# Design review: a nanobody against a Chloroflexota nucleotidyltransferase domain protein

The starting design is a 122-residue nanobody (VHH) that sits across helices and a strand of its target, a nucleotidyltransferase domain-containing protein from a Chloroflexota bacterium.

Target sequence: MPMMFRFAEQRRKLLEEEFLRIAGEMRTLGAIRFWAAGDLAADRVGPDSDLDLVVVHETDAPFRHRSDFFTSHLRPTVGVRFTVYTPRELEEFEETDLFLRHSLRLSTPVEV

Starting design: QVQLQESGGGLVQAGGSLRLSCAASGNTSNVLYMGWYRQAPGKEREFVAGIFRGGTTYYADSVKGRFTISRDNAKNTVYLQMNSLKPEDTAVYYCAVIGLEVDLRYGPQGYWGQGTQVTVSS

The two are predicted to dock like this:
């Protein structure tokens, strides 16, 4: 059961295992790039930490609906937040400043 | 990008040992995971062992107790100590890295090395 893994070390193992599993499936789902944000990226996983993943994926879906595709296909075993941008959106962010790249890594996503 | 250089492969008799090395260079500040994979002729590439930057290790069942993965964080290098080698361990061994940022244009788990041949004779 998930609540047997609330200790920080056990939680990190669960998050790392799930990240590796997800990484192995992302190309099949059409993702181009992805990265960890939040507690895993900061190496500060606590007992209640979830995965924060930023994904680059070509899609016509509205921003707020893009994560459902990944959640439904991957069926994560830990809490996962998918923040999904198109390649064009990400290219525009990379042209604007380092603050936006920093925000993408610190789980404060820029909404589009 | 991260560049990977595998070394340490070779020919060894069954029961022997080898130590593989994989050095990562380039933009290594964001490396989360480094692992070893292998591919025998006519087979798909399979997971062997991996290590996360926090020290957690994973092993395929077929190598548990015989292989040990370790890491030198200062050099961004992982090692695979392979003991009690068997002919079925014969394969090209690949190092892979997964960073906090993964570019799937080069593969599903990030960037691969060119591989190092391990041959175990009976």
């Amino acid at each position: 059961m998930p609540m047997m893994f609330r200790f920080a070390e056990q939680r990190r193992k669960l998050l790392e295992e799930e990240f590796l599993r997800i990484a192995g499936e992302m190309r099949t789902l059409g993702a181009i790039r992805f990265w960890a944000a939040g507690d895993l990226a900061a190496d500060r996983v606590g007992p209640d930490s979830d995965l924060d993943l930023v994904v680059v994926h070509e899609t016509d879906a509205p921003f707020r609906h893009r994560s459902d595709f990944f959640t439904s296909h991957l069926r994560p075993t830990v809490g996962v937040r998918f923040t999904v941008y198109t390649p064009r959106e990400l290219e525009e962010f990379e042209e604007t400043d380092l603050f936006l790249r920093h925000s993408l890594r610190l789980s404060t996503p820029v909404e589009v | 990008q991260v560049q990977l250089q595998e070394s340490g492969g070779g020919l060894v008799q069954a029961g022997g040992s080898l130590r593989l090395s994989c050095a990562a260079s380039g933009n290594t500040s964001n490396v989360l995971y480094m692992g070893w994979y292998r591919q025998a002729p006519g087979k798909e590439r399979e997971f062997v062992a991996g290590i996360f930057r926090g020290g957690t290790t994973y092993y395929a069942d077929s190598v548990k107790g015989r292989f040990t993965i370790s890491r030198d964080n200062a050099k961004n290098t992982v090692y695979l100590q392979m003991n009690s080698l068997k002919p079925e361990d014969t394969a090209v061994y690949y190092c892979a890295v997964i960073g906090l940022e993964v570019d799937l244009r080069y593969g599903p788990q990030g960037y691969w090395g060119q591989g190092t041949q391990v041959t175990v004779s009976s």

Residues are numbered sequentially along each chain, not by an antibody scheme. CDR3 runs alongside the target strand, with binder L100, V102 and L104 making backbone hydrogen bonds to target A36, F34 and I32, and binder E101 forming salt bridges with target R33 and R105. Binder L32, Y33 and I98 cover the hydrophobic F19 and L20 of a target helix, while CDR2 meets that helix's charged K13, E16 and E17.

Every structure and outcome here reflects a computed view of the interface, not a laboratory measurement. Each round makes one mutation in the template, the best design so far.

## 1. Y58→K

Assuming the binder acquires Y58→K, the complex is predicted to be more stable. The CDR2 tyrosine lies against target K13 and E17 and hydrogen-bonds to the K13 backbone, whereas the lysine has no lasting contact.

The pose shifts, bringing binder L32 onto target E16, binder F52 onto target L20 and binder L100 onto target A36, while binder E101 loses its salt bridge to target R33. The benefit probably comes from this reseating. K58 enters the template.

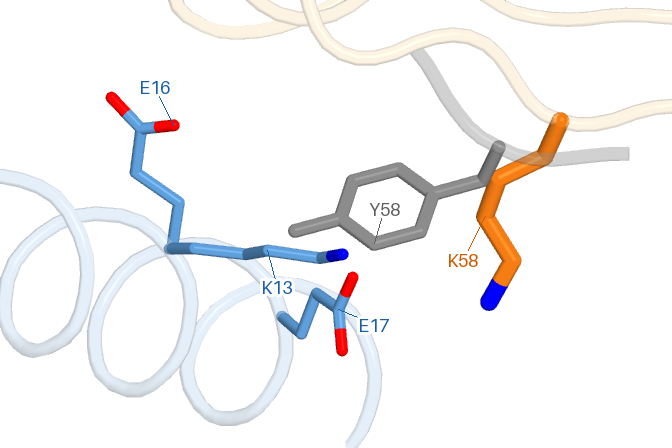
Y58→K beside target K13, E16 and E17, with the old side chain gray, the new one orange and target residues blue. Here and below, any dashes link polar atoms that lie close in one sampled model; the text goes by what most predictions agree on, which may be fewer bonds.

## 2. R105→L

As long as R105→L is included, the binder is expected to underperform the template. The binder's R105, in CDR3, rests on target I32, close to the like charge of target R33. Leucine would remove that repulsion, yet the variant cannot be placed reliably. The site may prefer a long side chain with a polar tip, and the template keeps its arginine.

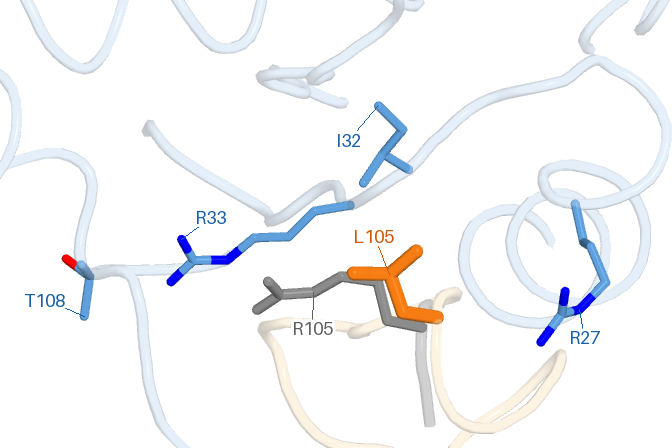
Binder R105→L with target R27, I32, R33 and T108.

## 3. I98→L

Once I98→L is in the sequence, predicted affinity is much higher. In the template, this CDR3 isoleucine touches target L20. Leucine spreads over target F19, L20 and A23, and the salt bridge from binder E101 to target R33 returns.

The two side chains are the same size, but leucine branches farther from the backbone, which likely fits this hydrophobic helix face better. L98 is carried forward with K58.

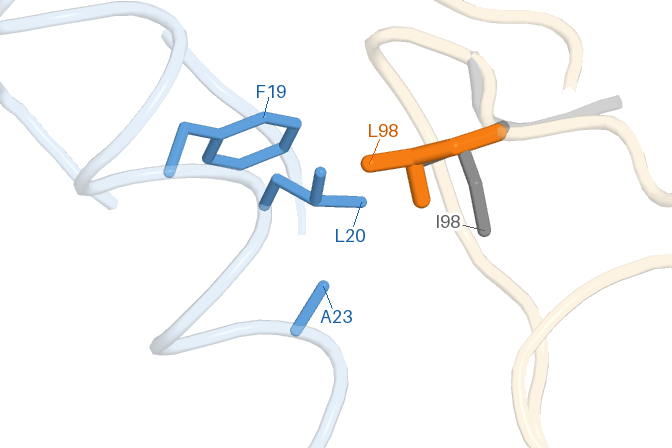
I98→L with target F19, L20 and A23.

## 4. Q109→E

The modelled grip of the Q109→E variant neither tightens nor loosens appreciably. The CDR3 glutamine leans on target G24, while glutamate finds no consistent partner. Neither that contact nor the added charge seems to matter much, and the template is unchanged.

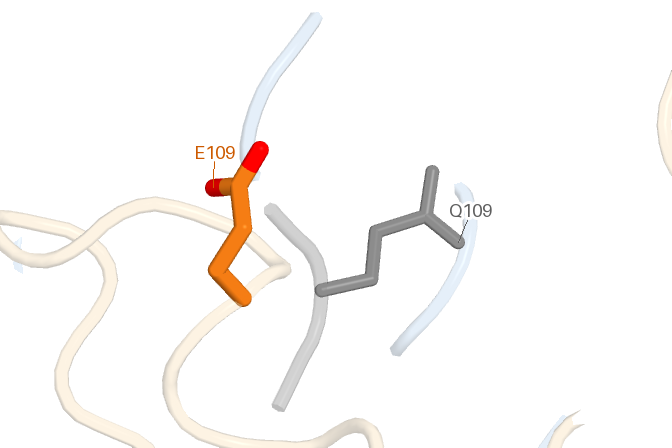
Q109→E, with the old binder laid onto the new pose and no target residue near enough to draw.

## 5. D103→T

With D103→T, computed binding deteriorates sharply against the template. The aspartate sits within the strand-pairing stretch of CDR3 and lies against target R33. Threonine only grazes target I32 and R33. Although the aspartate shows no salt bridge, its negative charge plausibly suits the neighboring arginine in a way a neutral hydroxyl cannot. D103 stays.

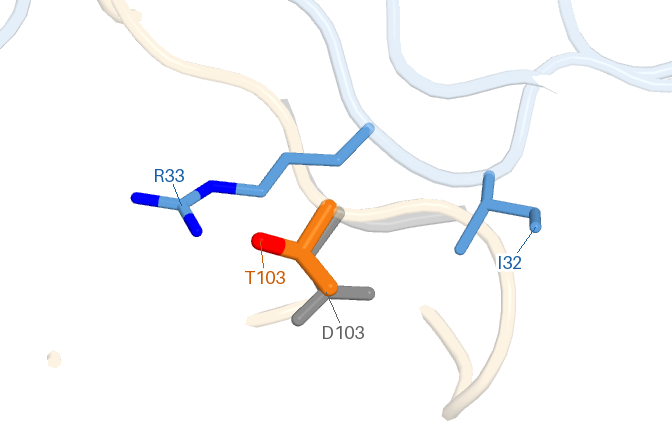
D103→T with target I32 and R33.

## 6. L100→H

Assuming the binder takes on L100→H, the modelled complex is far less stable. This CDR3 leucine pairs its backbone with target A36 and nestles against target L40. With histidine, no dependable binding arrangement emerges. A rigid, polar ring may fit poorly on this nonpolar spot and disturb the backbone pairing, so the template retains L100.

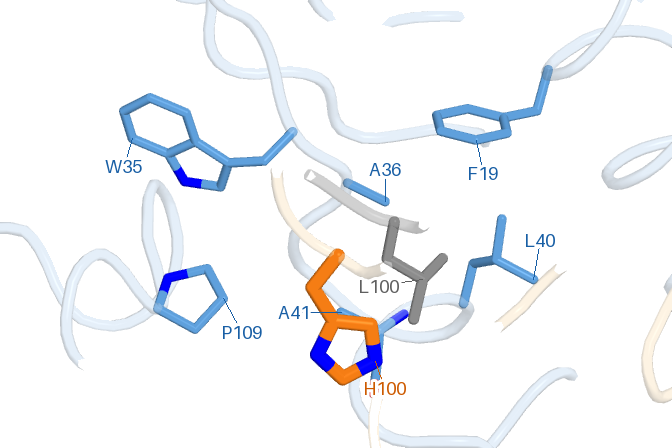
L100→H among target F19, W35, A36, L40, A41 and P109.

## 7. T56→L

As long as it carries T56→L, the binder is predicted to trail the template. The CDR2 threonine contacts target K13. Leucine keeps that contact and reaches target E17, which also gains a salt bridge from binder K58.

These added contacts do not explain the decline. One possibility is that a larger hydrophobic group is a poor neighbor for charged residues that favor water. T56 remains.

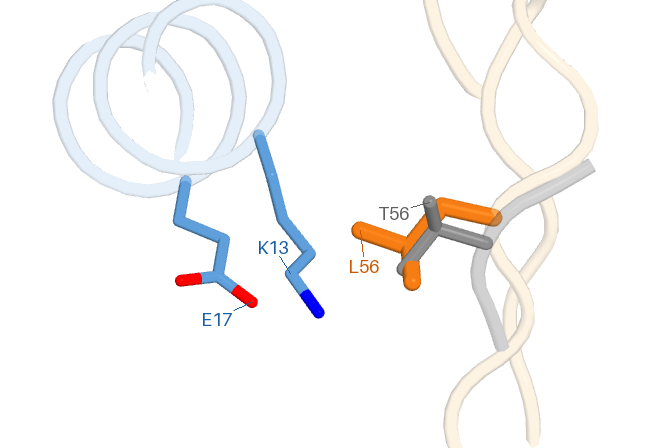
T56→L with target K13 and E17.

## 8. R53→H

Once R53→H is in place, expected affinity is lower. The CDR2 arginine hydrogen-bonds to the backbone of target L40, despite lying near the positive target R12. Histidine, shorter and mostly neutral, holds no regular contact with the target. The lost reach appears to cost more than easing the repulsion returns, and R53 is kept.

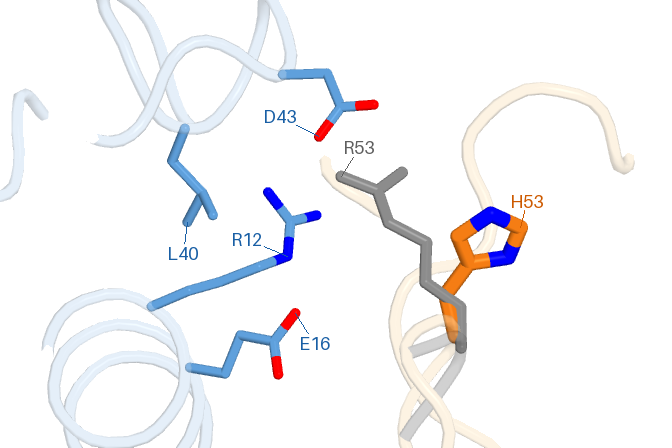
R53→H with target R12, E16, L40 and D43.

## 9. F52→Y

The predicted grip of the F52→Y variant loosens greatly. The CDR2 phenylalanine lies across target E16, E17 and L20, whereas the tyrosine variant has no trustworthy placement. Only a hydroxyl separates the two, which suggests that the ring's tip has little room or cannot satisfy a polar group. The template keeps F52.

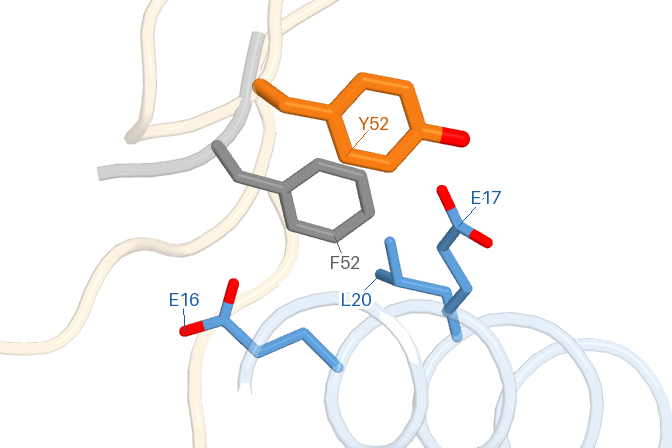
F52→Y with target E16, E17 and L20.

## 10. D103→L

With D103→L, modelled binding falls far below the template's. Aspartate rests against target R33, but with leucine the binder's position becomes uncertain. Leucine has a similar branched shape and no charge, so this result supports the idea that the carboxylate matters beside the arginine. The mutation is dropped.

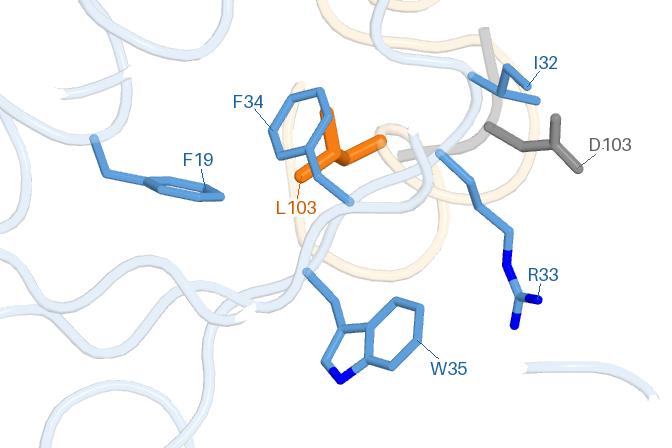
D103→L, with the variant laid onto the earlier design's pose beside target F19, I32, R33, F34 and W35.

## 11. P108→T

Assuming the binder acquires P108→T, the complex is computed to be more stable. Proline and threonine alike only brush target R27 from this CDR3 position. Elsewhere, binder E101 loses its salt bridge to target R33, and binder L104 leaves target A31.

The contacts do not account for the gain. Releasing proline's backbone constraint may let the loop settle more comfortably. T108 joins K58 and L98 in the template.

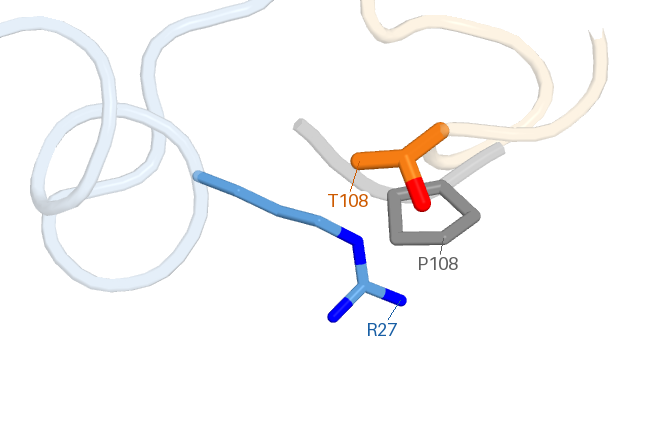
P108→T with target R27.

## 12. Y33→F

As long as Y33→F is present, the binder is expected to fall short of the template. Either ring at this CDR1 position lies on target L20. Binder E101 trades its salt bridge with target R105 for one with target R33, binder K58 reaches target L20, and binder L104 regains target A31.

The exchanged salt bridge or a structural role for the hydroxyl could be responsible, but the local contact gives no answer. Y33 stays.

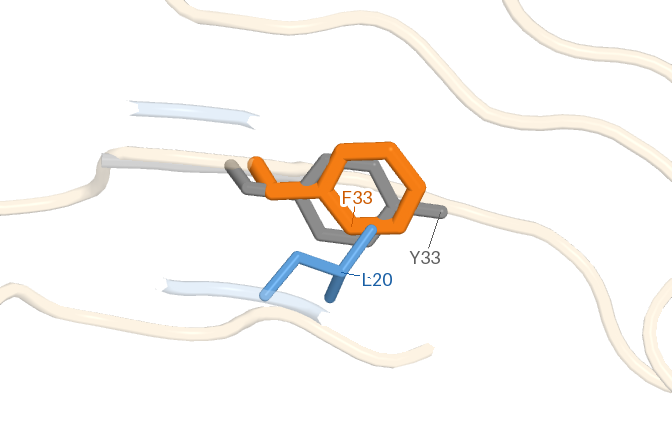
Binder Y33→F with target L20.

## 13. D103→G

Once D103→G is in the sequence, computed affinity is much lower. Glycine removes the side chain that meets target R33, and no convincing pose results. Added flexibility may contribute, but the change shared by threonine, leucine and glycine is loss of the carboxylate, making that the simplest explanation. The template keeps D103.

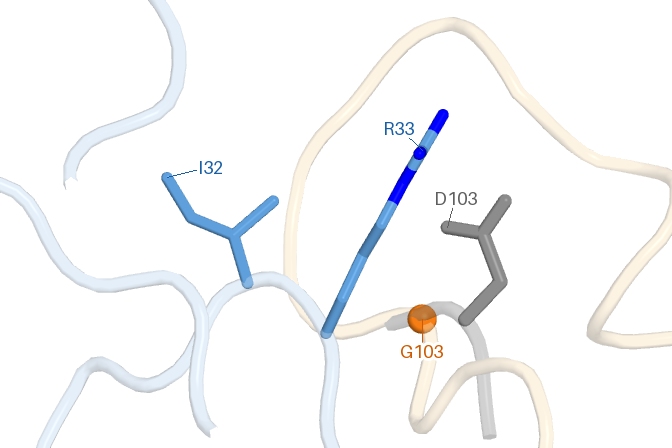
D103→G with target I32 and R33.

## 14. G99→M

The grip of the G99→M variant is predicted to loosen. Glycine, between binder L98 and L100, hardly reaches target F19, and methionine does no more. Binder E101 recovers its salt bridge to target R33 and binder L104 its contact with target A31, so the contacts leave the decline unexplained. CDR3 may need glycine's small size or backbone freedom here, and G99 is retained.

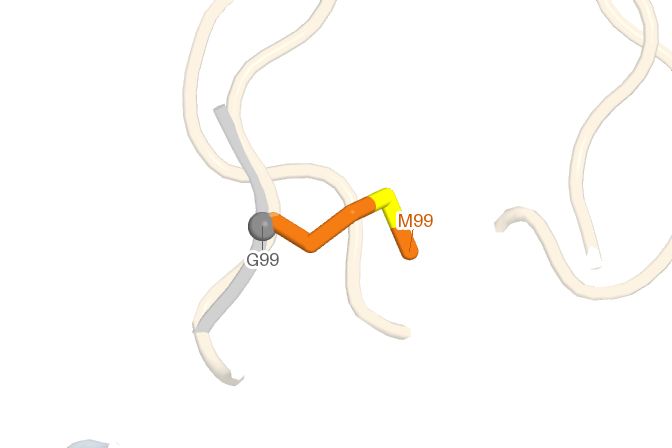
G99→M, with no target residue close enough to be shown.

## 15. F52→N

With F52→N, predicted binding deteriorates steeply. Where phenylalanine covers target E16, E17 and L20, asparagine merely skims the last two. The pose shifts: binder T56 leaves target K13, and binder L98 comes away from target F19 and A23.

A new salt bridge from binder R53 to target E16 and renewed contact between binder L104 and target A31 do not compensate. The ring appears to help seat its neighbors on the helix, and it stays in the template.

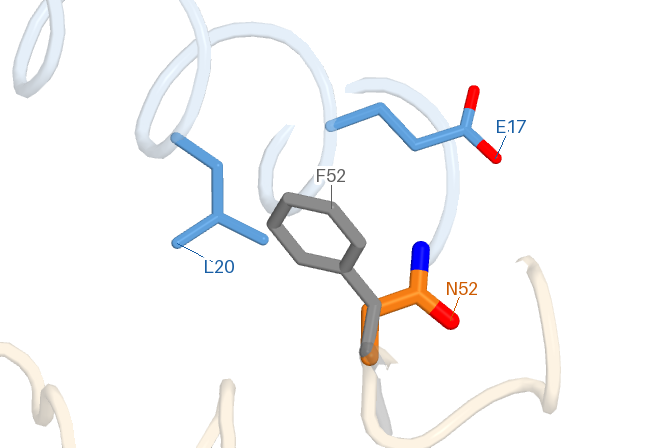
F52→N near target E17 and L20, with the old binder laid onto the new pose.

## 16. F52→A

Assuming the binder takes on F52→A, the complex is expected to be far less stable. A methyl group cannot span target E16, E17 and L20 as the ring does, and the variant lacks a reliable pose. Together with tyrosine and asparagine, this suggests a need for both phenylalanine's size and its nonpolar edge. The mutation is not adopted.

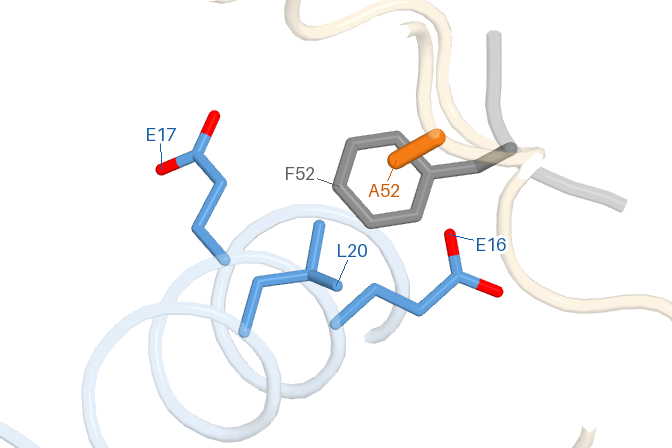
F52→A with target E16, E17 and L20.

## The resulting design

The best design overall comes from round 11 and carries Y58→K, I98→L and P108→T. It is predicted to bind far better than the start, with a confidently modelled interface.

Final sequence: QVQLQESGGGLVQAGGSLRLSCAASGNTSNVLYMGWYRQAPGKEREFVAGIFRGGTTKYADSVKGRFTISRDNAKNTVYLQMNSLKPEDTAVYYCAVLGLEVDLRYGTQGYWGQGTQVTVSS

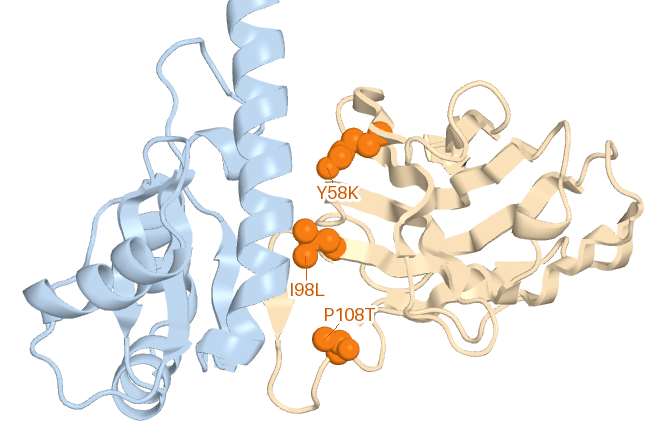
The whole final complex, with the target pale blue, the binder pale orange and the side chains changed by Y58→K, I98→L and P108→T as orange spheres.

## What this target wants

The predictions favor a binder that pairs with the target strand while covering the nearby helix. Along the strand, binder L100, V102 and L104 supply backbone hydrogen bonds and hydrophobic packing, although V102 and L104 are untested by mutation. Binder position 100 prefers leucine to histidine, and position 103 strongly prefers aspartate beside target R33.

On the helix, the predictions reward close nonpolar fit: leucine at binder 98 against target F19, L20 and A23, and phenylalanine at binder 52 across target E16, E17 and L20. Around this core they favor keeping the binder's Y33, R53, T56, G99 and R105. Binder K58 and T108 seem to help indirectly, and position 109 accepts glutamine or glutamate.

The changes to avoid most, by predicted cost, are shrinking binder F52 or making it polar, neutralizing binder D103, and putting a polar ring at binder 100. Extra contacts alone are a poor guide, as is removing an apparent charge clash. Even the salt bridge from binder E101 to target R33 can be lost while predicted binding improves.